Mutations in a nanobody directed at a UbiC transcription regulator-associated domain

The nanobody covers a mixed surface on a UbiC transcription regulator-associated domain-containing protein from Spirochaetota. The surface comprises strands rich in charged residues, loops bearing hydrophobic and polar side chains, and part of an acidic helix. All structures and binding changes described here are computer predictions, with no laboratory measurement behind them.

Target sequence: MRLTTREIVFPEGDRQEIEHALSVNQLVDLNGYPLELATTRQIAYRVQRMSTSCERNGDVVSYHLELVGRPELEEEQAWSP

Starting nanobody: QVQLQESGGGLVQPGGSLRLSCAASGSIFSIRLMGWYRQAPGKQREQVATIFSNGLIFYADSVKGRFTISRDNAKNTVYLQMNSLKPEDTAVYYCNARVLISPRRAINSWGQGTQVTVSS

Predicted complex (target, then binder):
């Protein structure tokens, strides 16, 4: 039986399984759920690219995330119009 | 299995302070981030503050300058010092962590929440 496993891959390389599909450029929260818009009011990631690893018993679809915005200190957020 | 236990919520007058704590326990290889979300009645859960393992910190605009997040890595514990509290800070506060249970596998874990009520 072939299965499709989906995972998000954080910039640090760690992976987290998710149950839903994403698209390249999709904005997501810390759990991989879609967000409408990137703002300075929350941490967001964007799907930078997708990859698929094909195995005999199934595929793994990996959504590679990049951090959006500036999560360091308040002074750094103040520079974001 | 990873468990997050919050403490420190309560009732406080406007202008007052509270300190929230959240301790992580269970099968922990390492912690990538810990932080706080909150949800007021009838509203969506929102991010409040997050501290990453590399030292980066995020604050929501609405709490910047009033709330301070910190951590004690030896105890796998994060703290939220809440000063100058306002009625609009009233919410259930949830601890959240992205925890590696093995070198390459992460999960997101949530606490059960602690109520913070700011009213005169």
């Amino acid at each position: 039986m072939r299965l499709t496993t989906r995972e998000i891959v954080f910039p640090e390389g760690d992976r987290q399984e998710i149950e839903h599909a994403l698209s390249v450029n999709q904005l997501v929260d810390l759990n991989g759920y879609p967000l409408e818009l990137a703002t300075t009011r929350q941490i967001a990631y964007r799907v930078q690219r997708m990859s698929t690893s094909c195995e005999r018993n199934g595929d793994v679809v990996s959504y590679h995330l990049e951090l959006v915005g500036r999560p360091e200190l308040e002074e750094e957020q103040a520079w974001s119009p | 299995q990873v468990q997050l236990q919050e403490s420190g919520g309560g009732l406080v007058q406007p202008g007052g302070s509270l300190r929230l704590s959240c301790a992580a326990s269970g099968s922990i290889f390492s912690i990538r981030l810990m932080g706080w979300y909150r949800q007021a009645p009838g509203k969506q859960r929102e991010q409040v503050a997050t501290i990453f393992s590399n030292g980066l910190i995020f604050y929501a605009d609405s709490v910047k300058g009033r709330f301070t997040i910190s951590r004690d890595n030896a105890k796998n514990t994060v703290y939220l010092q809440m000063n100058s509290l306002k009625p609009e800070d009233t919410a259930v506060y949830y601890c959240n962590a992205r925890v590696l249970i093995s070198p390459r596998r992460a999960i997101n874990s949530w606490g059960q929440g602690t109520q913070v009520t700011v009213s005169s």

Residues are numbered sequentially along each chain, without an antibody numbering scheme. Every mutation is in the nanobody, and each mutant is built on and compared with the current lead, initially the starting design.

The first mutant combines Tyr59Lys in CDR2 with Arg105Lys and Ile107Tyr in CDR3. Tyr59 rests against target Glu74, Arg105 forms a salt bridge with target Glu7, and Ile107 grazes target Gln16. Predicted affinity falls. The complex is too uncertain to read new contacts from, so the loss cannot be traced to one mutation.

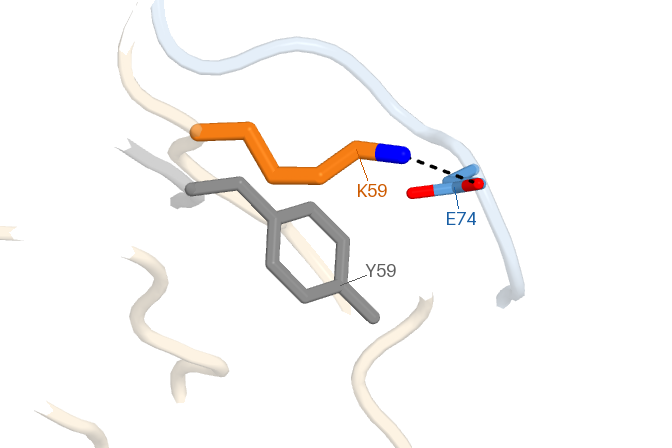
Tyr59Lys beside target Glu74, with the old side chain in gray, the new one in orange and target residues in blue. Only one of the repeated predictions is pictured each time, with dashes for its possible hydrogen bonds; the text follows the consensus of the predictions, so the two can differ.

Tyr59Phe is tested with Asn96Arg and Asn108Lys in CDR3. In the lead, Tyr59 meets target Glu74, Asn96 lies at the edge of target Leu30, and Asn108 hydrogen-bonds to target Asn31. This mutant is predicted to bind far worse and has no reliable placement. Two long, positive side chains may fit poorly where small amides face the target loop.

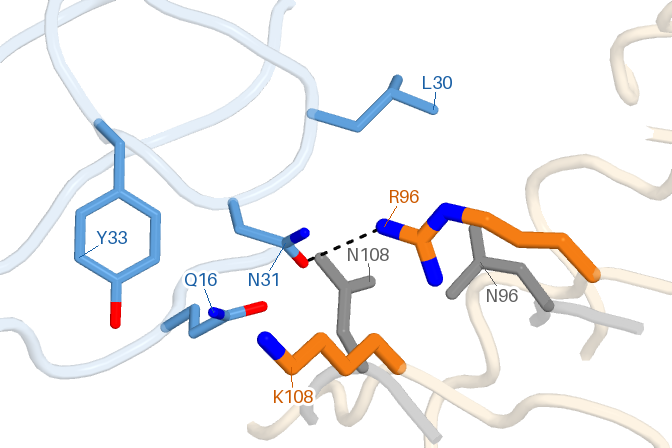
Asn108Lys and Asn96Arg with target Gln16, Leu30, Asn31 and Tyr33.

Asn96Gln, Ile107Ser and Asn108Leu alter the CDR3 residues next to target Leu30, Gln16 and Asn31, respectively. The nanobody is predicted to bind more weakly, and its position is unresolved. A leucine side chain cannot reproduce the hydrogen bond of Asn108, which may contribute.

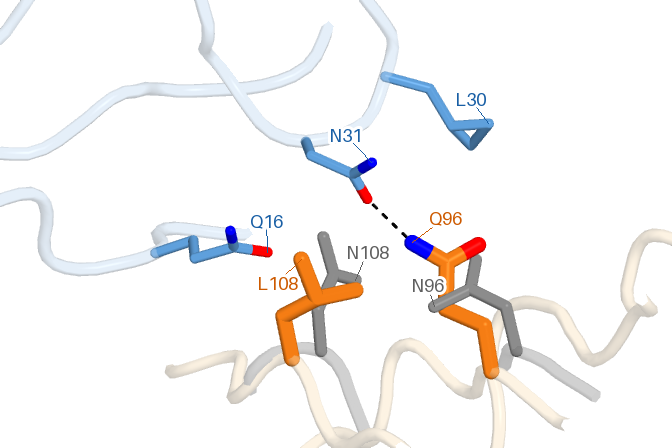
Asn108Leu and Asn96Gln with target Gln16, Leu30 and Asn31.

Leu33Thr, Leu56His and Arg104Ser change one residue in each CDR. Leu33 brushes target Leu30 and Tyr45, Leu56 brushes target Pro71 and Glu72, and Arg104 makes a backbone-to-backbone hydrogen bond with target Arg15. Predicted affinity falls, and no dependable structure emerges to show which change matters.

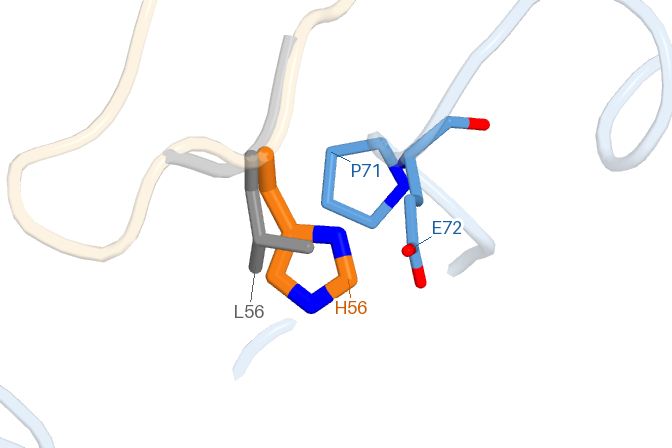
Leu56His laid onto the lead's pose, near target Pro71 and Glu72.

Arg98Tyr, Leu100Phe and Ala106Asn all lie in CDR3. Arg98 lies against target Phe10 and pairs with target Asp14, Leu100 also touches that aspartate, and the Ala106 backbone bonds to that of target Arg15. The mutant is predicted to bind much more weakly, with no clear binding mode. Removing a positive charge from this acidic patch is a plausible cause, as is crowding by larger side chains.

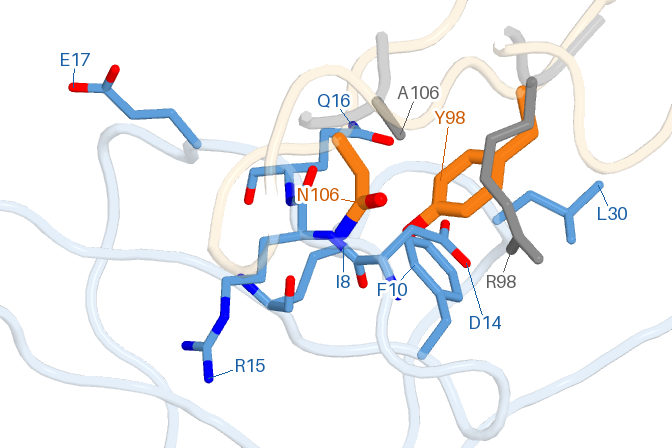
Arg98Tyr and Ala106Asn laid onto the lead's pose, with target Phe10, Asp14, Arg15 and Gln16 among the residues shown.

Leu56Ile, Tyr59Leu and Leu100Ile replace a light contact with target Pro71 and Glu72 and closer ones with target Glu74 and Asp14, respectively. Predicted affinity falls sharply, and the nanobody cannot be placed with confidence. All three positions remain hydrophobic, so shape may matter, but the contacts give no specific explanation.

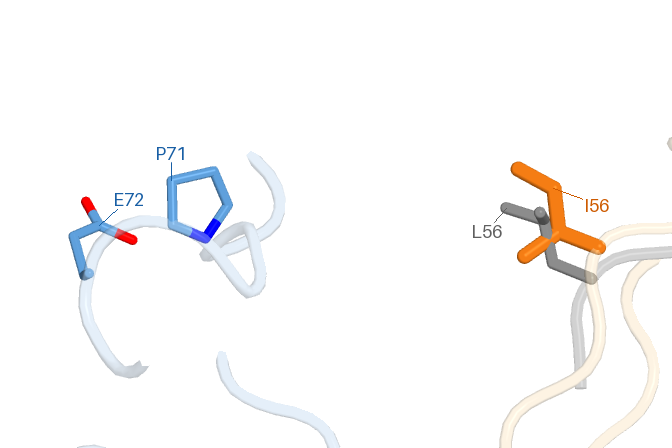
Leu56Ile with target Pro71 and Glu72.

Arg104Ser is next made alone, at the residue whose backbone bonds to target Arg15. It is predicted to bind worse, and the pose is uncertain. Serine retains the backbone groups needed for that bond, so the known contact does not account for the loss.

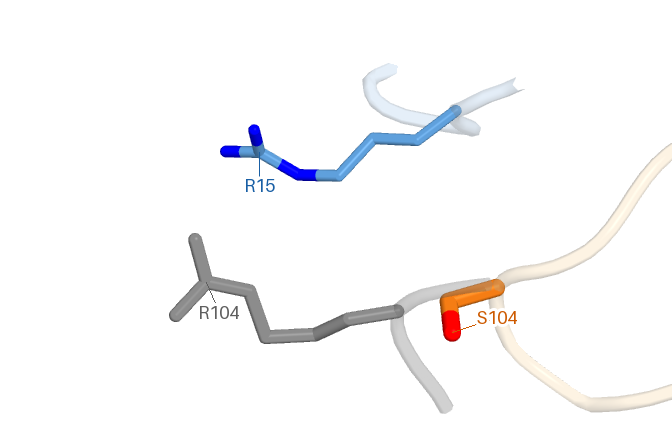
Arg104Ser with target Arg15.

Thr50Pro and Leu56Val in CDR2 are combined with Ile107Pro. Thr50 sits against target Ile43, Leu56 skims target Pro71 and Glu72, and Ile107 skims target Gln16. Predicted affinity falls, without a trustworthy pose. Proline restricts the backbone and lacks an amide hydrogen, which could disturb CDR3 beside the target strand, although no mutation is isolated here.

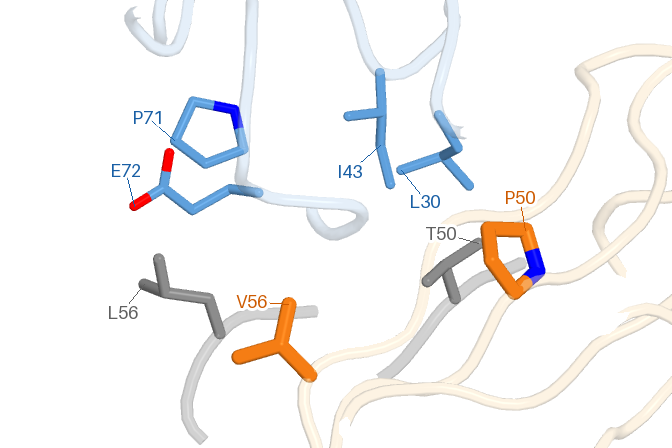
Leu56Val and Thr50Pro with target Leu30, Ile43, Pro71 and Glu72.

Arg104Asp reverses the charge of the residue that pairs with the backbone of target Arg15. The mutant is predicted to bind more weakly, and its contacts cannot be assigned. An acid evidently gains no net advantage from the nearby arginine, perhaps because the wider surface is acidic. The starting design remains the current lead.

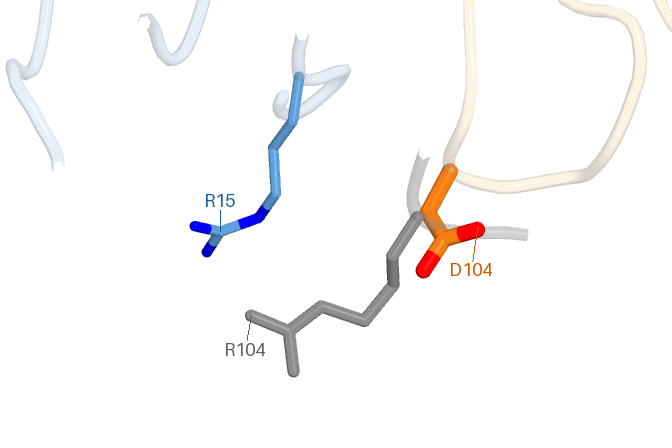
Arg104Asp with target Arg15.

Thr50Pro, Arg104Ser and Ala106Thr are made together. Thr50 contacts target Ile43, while Arg104 and Ala106 both bond to the backbone of target Arg15. Predicted affinity rises substantially, and all three mutations are carried forward in a new lead.

The nanobody shifts on the target. Pro50 touches target Leu30 as well as Ile43, and both backbone bonds to target Arg15 persist. Thr106 also lies against target Asp14 and hydrogen-bonds to target Gln16. Elsewhere, nanobody Arg45 gains a salt bridge to target Asp29, and nanobody Asn96 a hydrogen bond to target Asn31. A small hydroxyl side chain plausibly suits the polar strand, and proline the hydrophobic patch. The gain belongs to the combination, however: Arg104Ser is unfavorable alone, Thr50Pro appears earlier in a weaker mutant, and Ala106Thr is not tested separately.

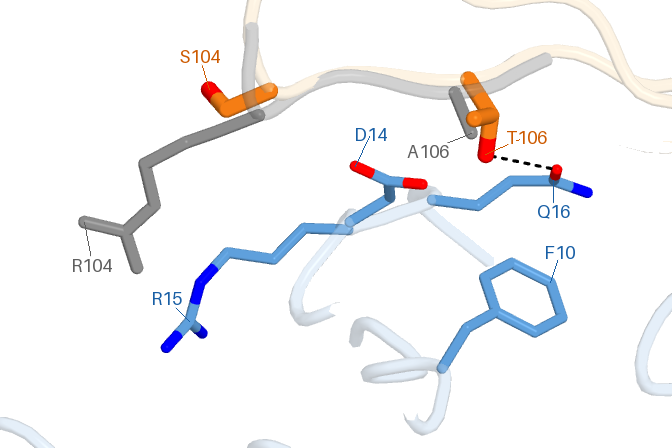
Ala106Thr and Arg104Ser with target Phe10, Asp14, Arg15 and Gln16.

Arg32Gln changes a CDR1 residue that forms a salt bridge with target Asp14. The mutant is predicted to bind far worse than the new lead and has no well-defined pose. Glutamine is polar but shorter and uncharged, so this single mutation suggests that the charge pair is an important anchor.

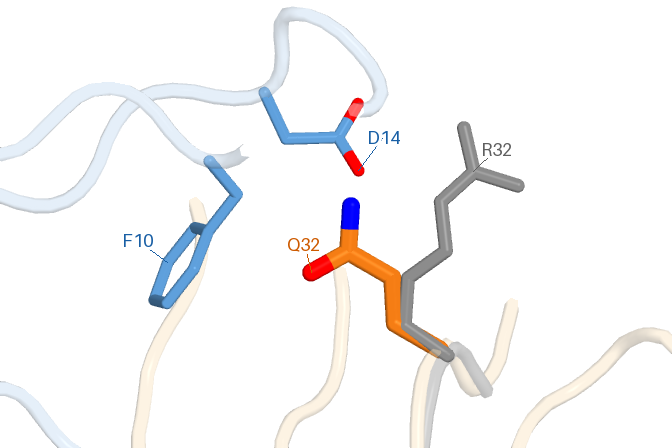
Arg32Gln laid onto the lead's pose, with target Phe10 and Asp14.

Leu100Asp replaces the CDR3 leucine that rests on target Asp14. Predicted affinity falls steeply. Asp100 makes no lasting contact, and the nanobody moves. Its Arg98 loses a salt bridge to target Glu12 and a hydrogen bond to target Tyr45, and its Ser104 loses the backbone bond to target Arg15. New contacts with target Asn31 and Glu76 do not compensate. Repulsion between the two aspartates probably displaces CDR3.

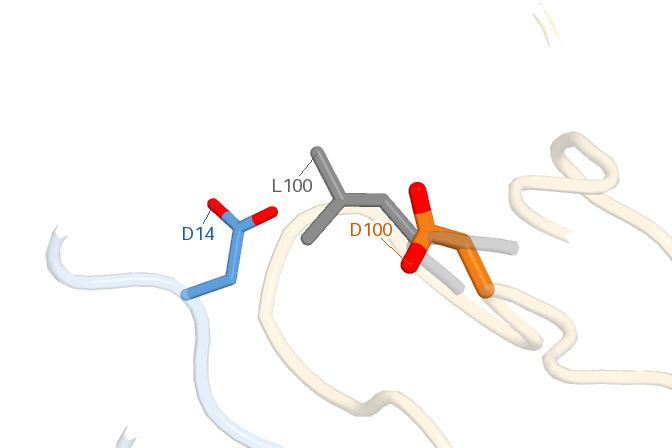
Leu100Asp with target Asp14.

Phe29Ser alters a CDR1 residue with no persistent target contact. The mutant is predicted to bind more tightly and becomes the current lead. Ser29 also stays clear of the target, and nanobody Leu100 loosens its contact with target Asp14. The contacts do not explain the gain, which may come indirectly from the shape of CDR1. The result also suggests that the cost of Leu100Asp stems more from added charge than from lost packing.

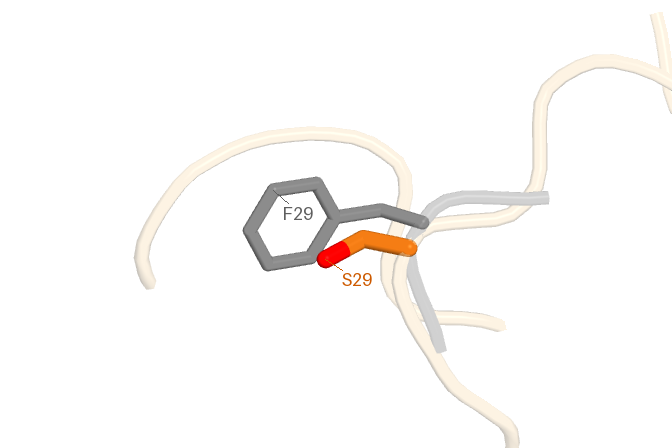
Phe29Ser, with no target residue close enough to be drawn.

Leu56Ile, Phe58Leu and Ser104Ala follow. In the current lead, Leu56 grazes target Gln77, Phe58 lies against target Ile43 and Leu73, and Ser104 bonds to the backbone of target Arg15. The mutant is predicted to bind worse. Ala104 keeps the backbone bond, but Ile56 loses touch with the target, and Leu58 meets target Gln42 and Ile43 without reaching Leu73. As the pose shifts, nanobody Gln47 trades its contacts with target Gln42 and Ile43 for one with Asp29. The aromatic ring may span the hydrophobic patch better than leucine does.

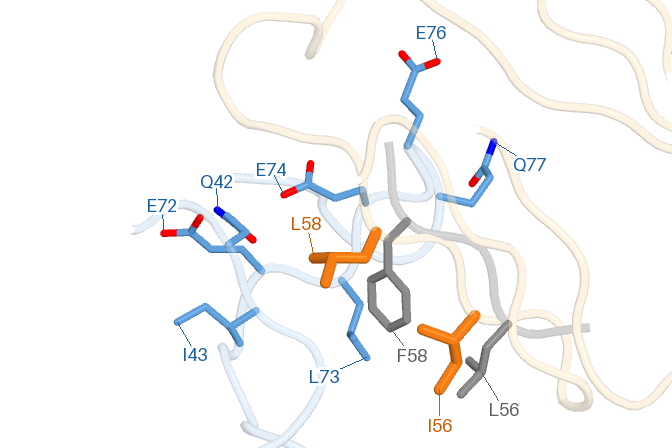
Phe58Leu and Leu56Ile with target residues including Gln42, Ile43, Leu73 and Gln77.

Tyr59His, Leu100Pro and Ile107Val replace residues that only lightly touch target Glu76, Asp14 and Gln16, respectively. Predicted affinity falls. Val107 keeps its slight contact, while His59 and Pro100 have none that lasts. The nanobody repositions, and its Tyr37 gains hydrogen bonds to target Asp29 and Asn31. However, its Gln47 leaves target Gln42 and Ile43, and its Arg98 loses the bond to target Tyr45. These peripheral residues may help to position the central contacts.

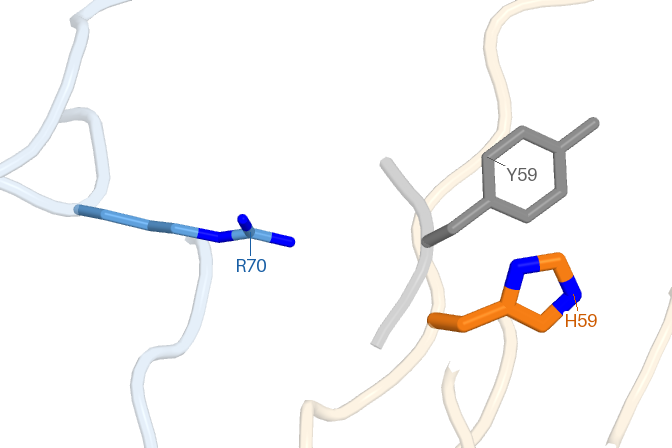
Tyr59His with target Arg70.

Leu33Gln, Ile57Tyr and Arg98Asp span the three CDRs. Leu33 sits against target Leu30, and Ile57 brushes target Glu76. Arg98 lies on target Phe10, forms a salt bridge with Glu12, and hydrogen-bonds to Tyr45 and the Leu30 backbone. The mutant is predicted to bind much more weakly and has no credible pose. Aspartate cannot replace the arginine's network and would repel target Glu12, making it a likely contributor, though the other mutations may share the cost.

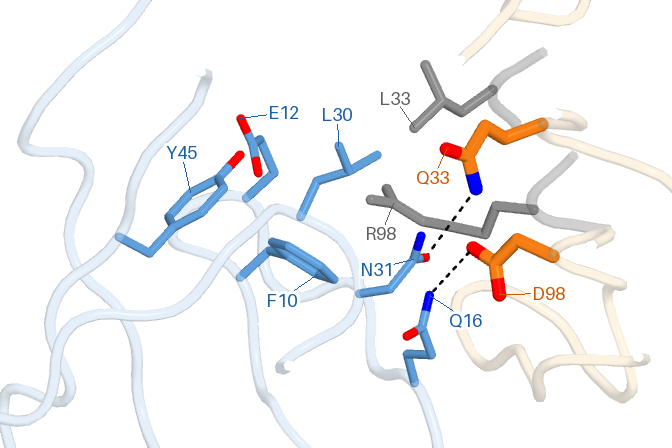
Arg98Asp and Leu33Gln laid out with target Phe10, Glu12, Gln16, Leu30, Asn31 and Tyr45.

Thr106Ser removes a methyl group from the residue that touches target Asp14, bonds to the Arg15 backbone and hydrogen-bonds to Gln16. Predicted affinity is essentially unchanged, and the lead keeps threonine. Ser106 preserves these contacts and adds a hydrogen bond to target Asp14. Among other changes, nanobody Arg98 gains a salt bridge to that aspartate, while nanobody Phe58 loses target Leu73. The methyl group appears dispensable when the hydroxyl is retained.

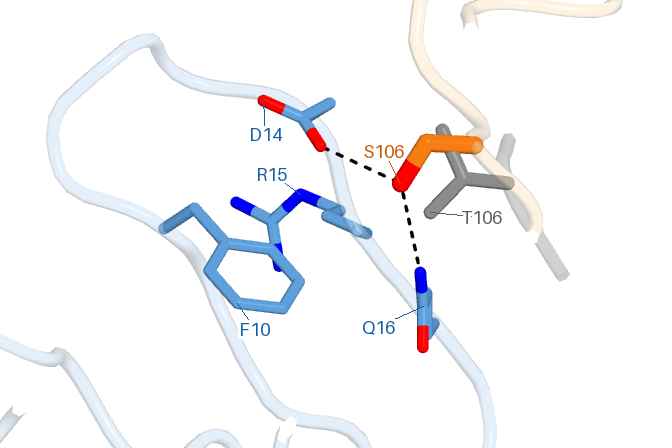
Thr106Ser with target Phe10, Asp14, Arg15 and Gln16.

The best design overall carries Phe29Ser, Thr50Pro, Arg104Ser and Ala106Thr. It is predicted to bind far better than the starting nanobody, although its modelled interface is only moderately certain.

Final nanobody: QVQLQESGGGLVQPGGSLRLSCAASGSISSIRLMGWYRQAPGKQREQVAPIFSNGLIFYADSVKGRFTISRDNAKNTVYLQMNSLKPEDTAVYYCNARVLISPSRTINSWGQGTQVTVSS

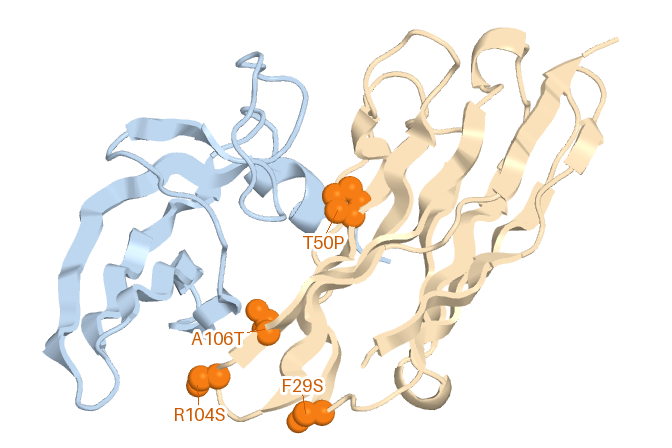
The final complex, with the target in pale blue, the nanobody in pale orange and side chains that differ from the start as orange spheres.

For this target, the predictions favor positive side chains facing its acidic residues. Nanobody Arg32 pairs with target Asp14, Arg98 with Glu12, and Arg105 with Glu7, and only the first of these pairs is tested by a single mutation. They also favor backbone bonds from nanobody positions 104 and 106 to target Arg15, with threonine or serine at 106 to reach target Gln16. Serine at 104 is supported only alongside the changes at 50 and 106, and serine at 29 helps without touching the target.

The modelled hydrophobic contacts place nanobody Leu33, Pro50 and Phe52 around target Leu30, and Phe58 across target Ile43 and Leu73. Nanobody Gln47 and Asn108 supply amide hydrogen bonds to the target's Ile43 backbone and Asn31, while framework Asp61 and Lys64 form salt bridges with target Arg41, Arg70 and Glu76. The predictions disfavor neutralizing Arg32 and placing aspartate at 100 or, in the starting design, at 104. On evidence from combined mutations alone, they also argue against replacing Arg98, Asn108 or Tyr59, or shrinking Phe58.